Researcher: A tryptophan sits beside a pair of phenylalanines at this site on the head-tail connector protein from Beijerinckiaceae.

The target's sequence is: MTDYIDLADLKAHLNIIGNDDDELLNSKISAASEWIDTWILPLDPLLPVPNPLREAVRKLAADFYEHRESSNNEATIETQFDVFILLLPYREFEF

The starting minibinder, 70 residues long, is: SEYRRRLDSAEARLVRISKETKSRKIKEKALDIFFRAFPLASRPDEKKLAEIEKEVAELEREAAEVAAAQ

How do they meet?

Modeller: The binder's second helix lies against target Trp39, Ile77, Phe81, Phe84 and Leu88, while its first helix forms salt bridges with target Arg91. All structures and binding changes here are computed predictions, not measurements. Each variant is built on the best design so far, the template.

Researcher: The first variant changes binder Arg4 to Lys, Lys19 to Arg and Phe35 to Trp. On the target, Arg4 rests against Phe93, Lys19 grazes Ile85, and Phe35 meets Trp39 and Phe84. Does this make a better binder?

Modeller: No, it is predicted to be about the same, so the template stays. Lys4 and Arg19 form salt bridges with target Glu92 and Asp82, for no evident gain. Trp35 keeps the same partners, suggesting room for a larger ring.

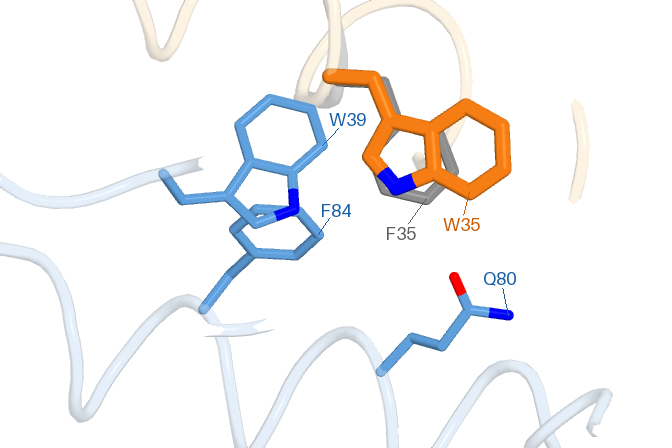
Binder Phe35 to Trp beside target Trp39, Gln80 and Phe84, with the old side chain gray, the new one orange and target residues blue. In every panel, a dashed line is a polar contact in that particular model; the discussion ignores those that don't recur across predictions.

Researcher: What happens to binding with Leu7 to Pro, Arg24 to Phe and Pro44 to Arg? The originals touch target Phe93, Ile77 and Phe95, respectively.

Modeller: Predicted binding deteriorates, and no reliable pose emerges. Proline may disrupt the first helix, though any of the three could be responsible.

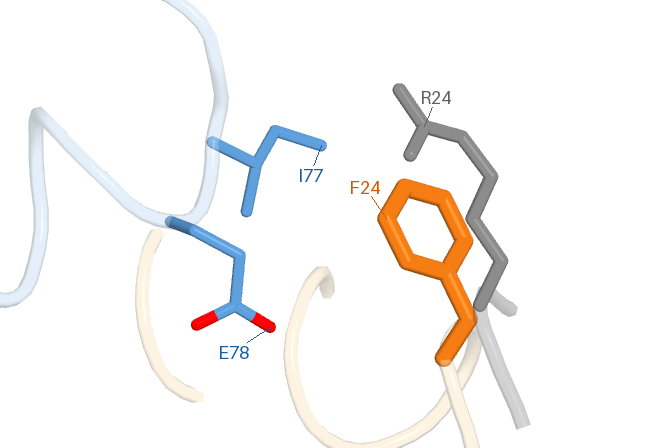
Binder Arg24 to Phe, with target Ile77 and Glu78.

Researcher: Take Leu31 to Arg with Phe38 to Ala. Leu31 contacts target Ile77, Gln80 and Phe81, while Phe38 nestles among target Trp39, Phe84, Leu87, Leu88 and Arg91. Does this variant hold on as well as before?

Modeller: No, it is expected to hold on far less well, and its placement is uncertain. A charge in an oily patch and the loss of a large ring could both be costly.

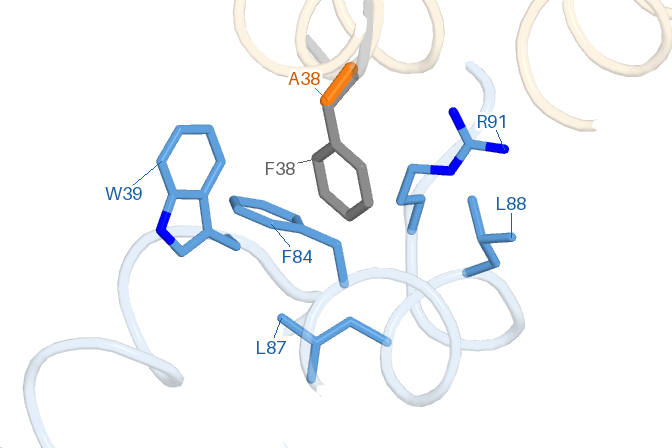
Binder Phe38 to Ala, overlaid on the template's pose, among target Trp39, Phe84, Leu87, Leu88 and Arg91.

Researcher: Tell me if Lys27 to Leu with Leu31 to Phe compromises binding. Lys27 only brushes target Ile77, Glu78 and Phe81, and Leu31 sits against target Ile77, Gln80 and Phe81.

Modeller: It doesn't; it strengthens predicted binding, and this becomes the template. Leu27 settles against the residues lysine brushed, and Phe31 also reaches target Phe84, though binder Glu28 leaves target Ile77. Fuller hydrophobic packing may explain the gain, but neither mutation can take the credit alone.

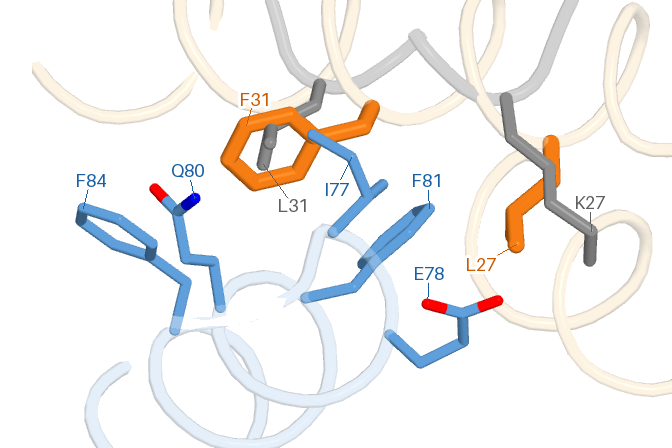
Binder Leu31 to Phe and Lys27 to Leu, with target Ile77, Glu78, Gln80, Phe81 and Phe84.

Researcher: Good or bad for binding: Glu11 to Tyr, Ser18 to Met and Ala30 to Phe? Glu11 makes a salt bridge with target Arg91, and the other two touch target Phe81.

Modeller: Very bad, by the prediction, with no dependable pose. Tyrosine cannot keep the salt bridge, and two bulky replacements may crowd target Phe81.

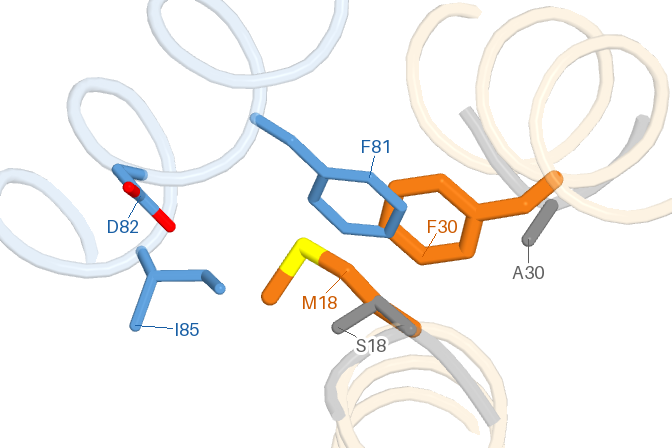
Binder Ser18 to Met and Ala30 to Phe, overlaid on the template's pose, near target Phe81, Asp82 and Ile85.

Researcher: Do Leu27 to Lys and Phe35 to Lys make a better binder? Leu27 lies against target Ile77, Glu78 and Phe81, and Phe35 against target Trp39 and Phe84.

Modeller: No, a worse one, as modelled. Lys27 merely skims target Glu78 and Phe81, and Lys35 keeps only target Phe84. Binder Ala30 and Ala41 also lose target Phe81 and Phe93, respectively. This combination seems to loosen the packing, which need not rule out either lysine in another setting.

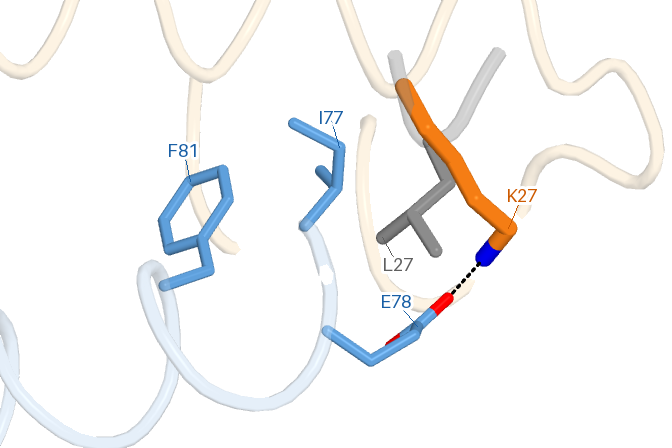
Binder Leu27 to Lys beside target Ile77, Glu78 and Phe81.

Researcher: What happens with Ala30 to Leu, Phe34 to Gln and Ala41 to Met? Ala30 touches target Phe81, and Phe34 covers target Phe81, Phe84 and Leu88. Ala41 meets target Arg91 and Phe93, with a backbone hydrogen bond to target Glu94.

Modeller: Computed binding deteriorates sharply, leaving no trustworthy pose. Trading a central aromatic ring for a polar amide is a plausible cause, as is enlarging either alanine.

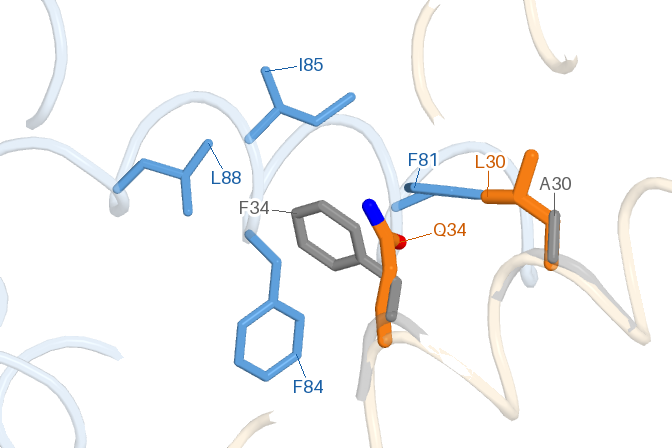
Binder Phe34 to Gln and Ala30 to Leu, overlaid on the template's pose, with target Phe81, Phe84, Ile85 and Leu88.

Researcher: Consider Arg24 to Gln, Phe31 to Leu and Phe35 to Lys. Arg24 forms a salt bridge with target Glu78, Phe31 contacts target Ile77, Gln80, Phe81 and Phe84, and Phe35 contacts target Trp39 and Phe84. Does the variant still hold on as well?

Modeller: Yes, and even better in the prediction, so all three carry forward. Gln24 only grazes target Ile77 and Glu78, while Leu31 keeps the ring's partners. Lys35 lies along target Trp39 and Phe84 and hydrogen-bonds to target Gln80. Elsewhere, binder Arg4 and Ala41 leave target Phe93, and Arg4 pairs with target Glu92. Lysine offers a greasy stem and a polar tip, and perhaps fits better beside Leu31 than it does beside Phe31, but its contribution isn't isolated.

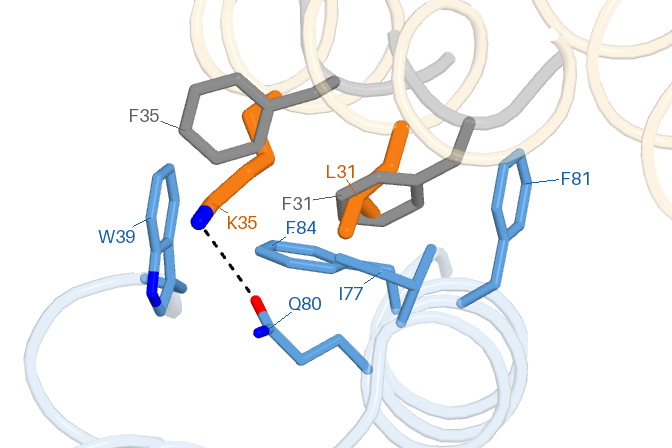
Binder Phe31 to Leu and Phe35 to Lys, with target Trp39, Ile77, Gln80, Phe81 and Phe84.

Researcher: Tell me if Leu27 to Lys with Lys54 to Arg compromises binding. Leu27 still contacts target Ile77, Glu78 and Phe81, while Lys54, on the third helix, has no lasting target contact.

Modeller: It doesn't; modelled binding strengthens, and this is the new template. Lys27 rests on target Ile77, and Arg54 also lacks a steady partner. Binder Val15 gains target Phe81, while binder Phe34 loses target Leu88. These contacts don't readily explain the improvement.

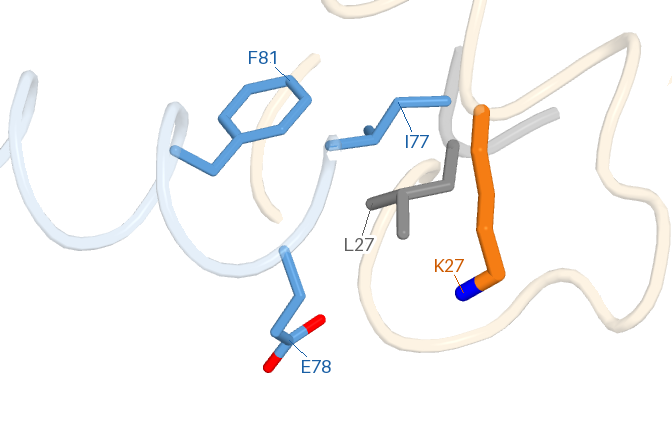
Binder Leu27 to Lys, with target Ile77, Glu78 and Phe81.

Researcher: Good or bad: Lys19 to Arg with Leu31 to Val? Lys19 has no stable target contact, and Leu31 touches target Ile77, Gln80, Phe81 and Phe84.

Modeller: Neither, in the prediction, so the template stands. Arg19 brushes target Asp82 and Ile85. Val31 loses target Phe84 but keeps the rest, so a smaller hydrophobic residue apparently suffices.

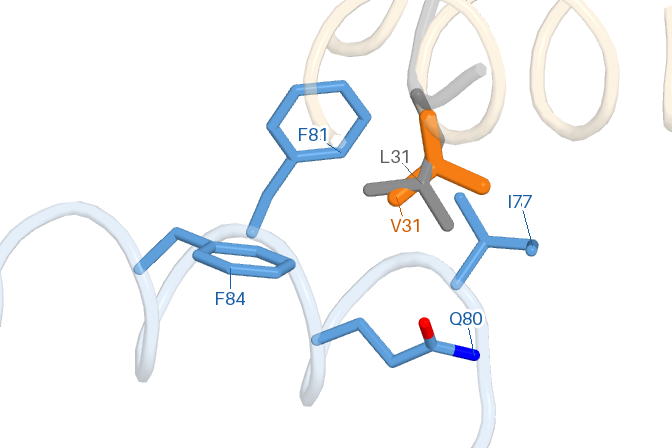
Binder Leu31 to Val beside target Ile77, Gln80, Phe81 and Phe84.

Researcher: Do Arg4 to Leu and Lys35 to Asn make a better binder? Arg4 pairs with target Glu92, close to the like charge of target Arg91. Lys35 contacts target Trp39 and Phe84 and bonds to target Gln80.

Modeller: No, a far worse one is predicted. Leu4 makes no lasting contact, and Asn35 keeps both aromatic partners but loses the hydrogen bond, perhaps being too short. Binder Ser42 now touches target Glu92. Losing the salt bridge, the hydrogen bond or both could account for the drop.

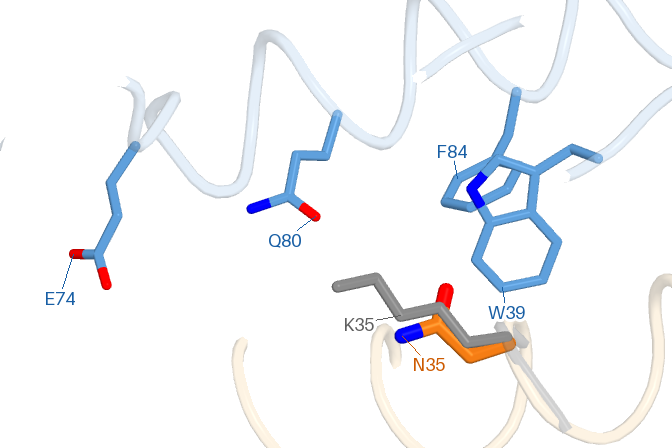
Binder Lys35 to Asn, with target Trp39, Glu74, Gln80 and Phe84.

Researcher: What happens with Leu7 to Val and Ala30 to Glu? Leu7 just reaches target Arg91, and Ala30 sits against target Phe81.

Modeller: Binding is expected to deteriorate greatly. Val7 meets target Phe93 and Glu30 still contacts target Phe81, but binder Lys27 loses target Ile77. The likeliest cost is pressing a carboxylate against a nonpolar ring, though valine, which suits helices less than leucine, may contribute.

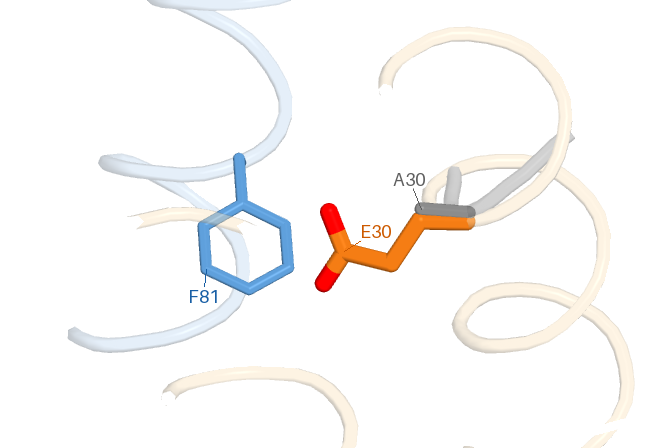
Binder Ala30 to Glu beside target Phe81.

Researcher: With Leu31 to Phe and Lys35 to Tyr, does the binder hold on as well? Leu31 meets target Ile77, Gln80, Phe81 and Phe84, and Lys35 meets target Trp39, Phe84 and Gln80.

Modeller: No, its predicted hold is much weaker. Both rings keep the packing partners, but the hydrogen bond to target Gln80 disappears. Binder Val15 and Lys27 lose contacts, while binder Phe34, Ala41 and Ser42 gain them. An earlier template carries rings at both positions, so bulk alone is a poor explanation; the lost bond and shifted seating may matter more.

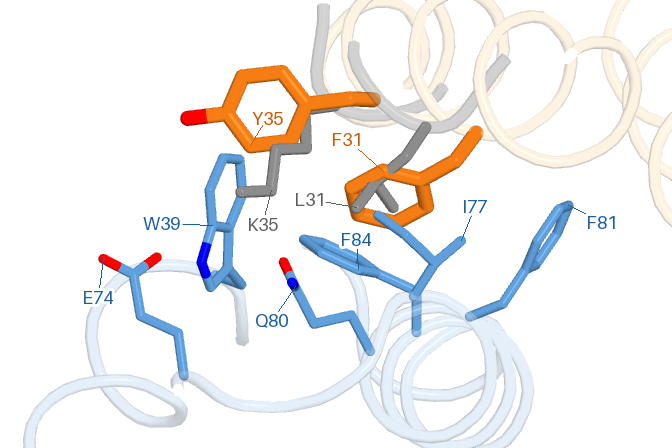
Binder Leu31 to Phe and Lys35 to Tyr, with target Trp39, Ile77, Gln80, Phe81 and Phe84.

Researcher: Good or bad: Glu11 to Gln with Ala41 to His? Both originals engage target Arg91, Glu11 by a salt bridge and Ala41 by packing.

Modeller: Very bad for computed binding. Gln11 only skims target Leu88, and His41 leans on and hydrogen-bonds to target Glu92. Binder Phe38 also loses its backbone hydrogen bond to target Arg91, so the pair probably undoes the grip on that arginine.

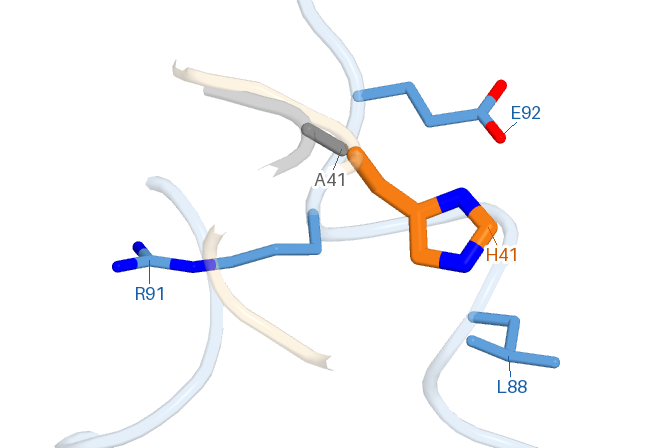
Binder Ala41 to His near target Leu88, Arg91 and Glu92.

Researcher: Do Glu28 to Phe and Phe38 to Leu make a better binder? Glu28 touches target Ile77. Phe38 lies among target Trp39, Phe84, Leu87, Leu88 and Arg91, with that backbone bond.

Modeller: No, a far worse one, as modelled. Phe28 keeps target Ile77, but Leu38 loses target Leu87, Leu88 and the hydrogen bond. Leucine seems too small to replace the ring.

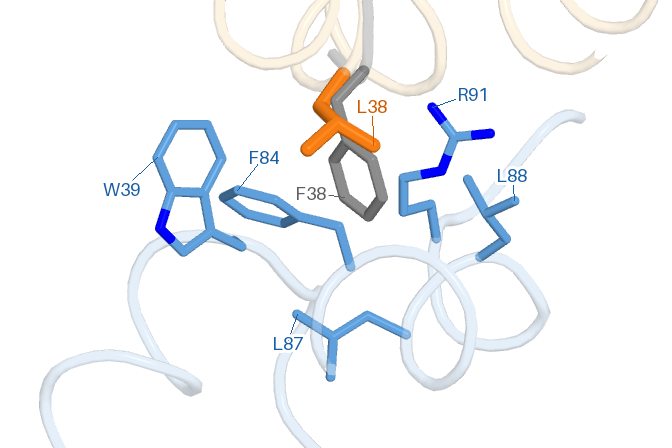
Binder Phe38 to Leu among target Trp39, Phe84, Leu87, Leu88 and Arg91.

Researcher: What happens when Phe38 to Leu, from those same contacts, comes with Leu14 to Gln? Leu14 lightly touches target Phe81.

Modeller: Predicted binding again falls steeply. Gln14 keeps that light touch, while Leu38 holds only target Trp39 and Phe84. Every variant replacing Phe38 fares far worse, which implicates the ring, although it is never mutated alone.

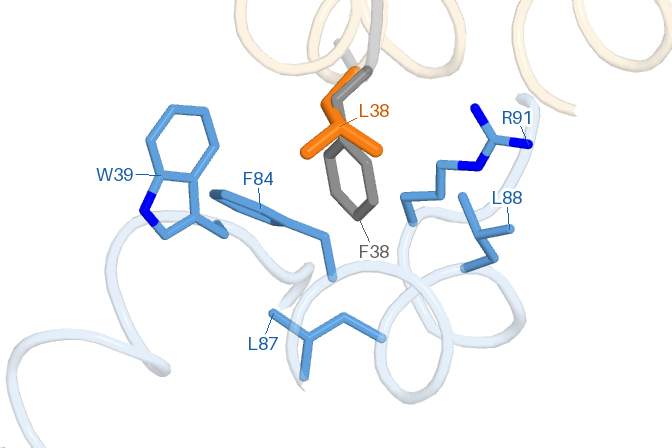
Binder Phe38 to Leu, with target Trp39, Phe84, Leu87, Leu88 and Arg91.

Researcher: Which design is best overall?

Modeller: The template that arises from Leu27 to Lys with Lys54 to Arg: SEYRRRLDSAEARLVRISKETKSQKIKEKALDIFKRAFPLASRPDEKKLAEIEREVAELEREAAEVAAAQ

Its interface is confidently modelled, and its predicted binding is far better than the start's. Positions 27 and 31 have reverted, so the net mutations are Arg24 to Gln, Phe35 to Lys and Lys54 to Arg.

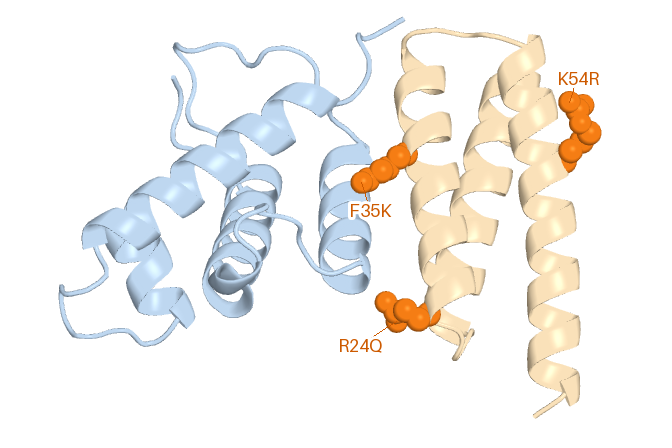
The whole final complex, with the target pale blue, the binder pale orange and side chains that differ from the start as orange spheres.

Researcher: So what does this target want from a binder?

Modeller: The predictions favor a hydrophobic face on the second helix. Binder Phe38 sits among target Trp39, Phe84, Leu87 and Leu88, binder Phe34 covers target Phe81 and Phe84, and position 31 takes a nonpolar residue such as leucine or valine. Small residues at binder positions 18 and 30 appear to leave room for target Phe81.

Around that core they favor specific polar contacts: binder Lys35 reaching target Gln80, binder Arg4 pairing with target Glu92, and binder Glu11 and Ala41 holding target Arg91. The preferred residues at binder positions 27, 31 and 35 seem to depend on the accompanying mutations.

They disfavor shrinking binder Phe38, making position 34 polar, putting charge at 30 or 31, enlarging 30 or 41, neutralizing Glu11 and placing proline in the first helix. Each is an inference from mutations made in combination.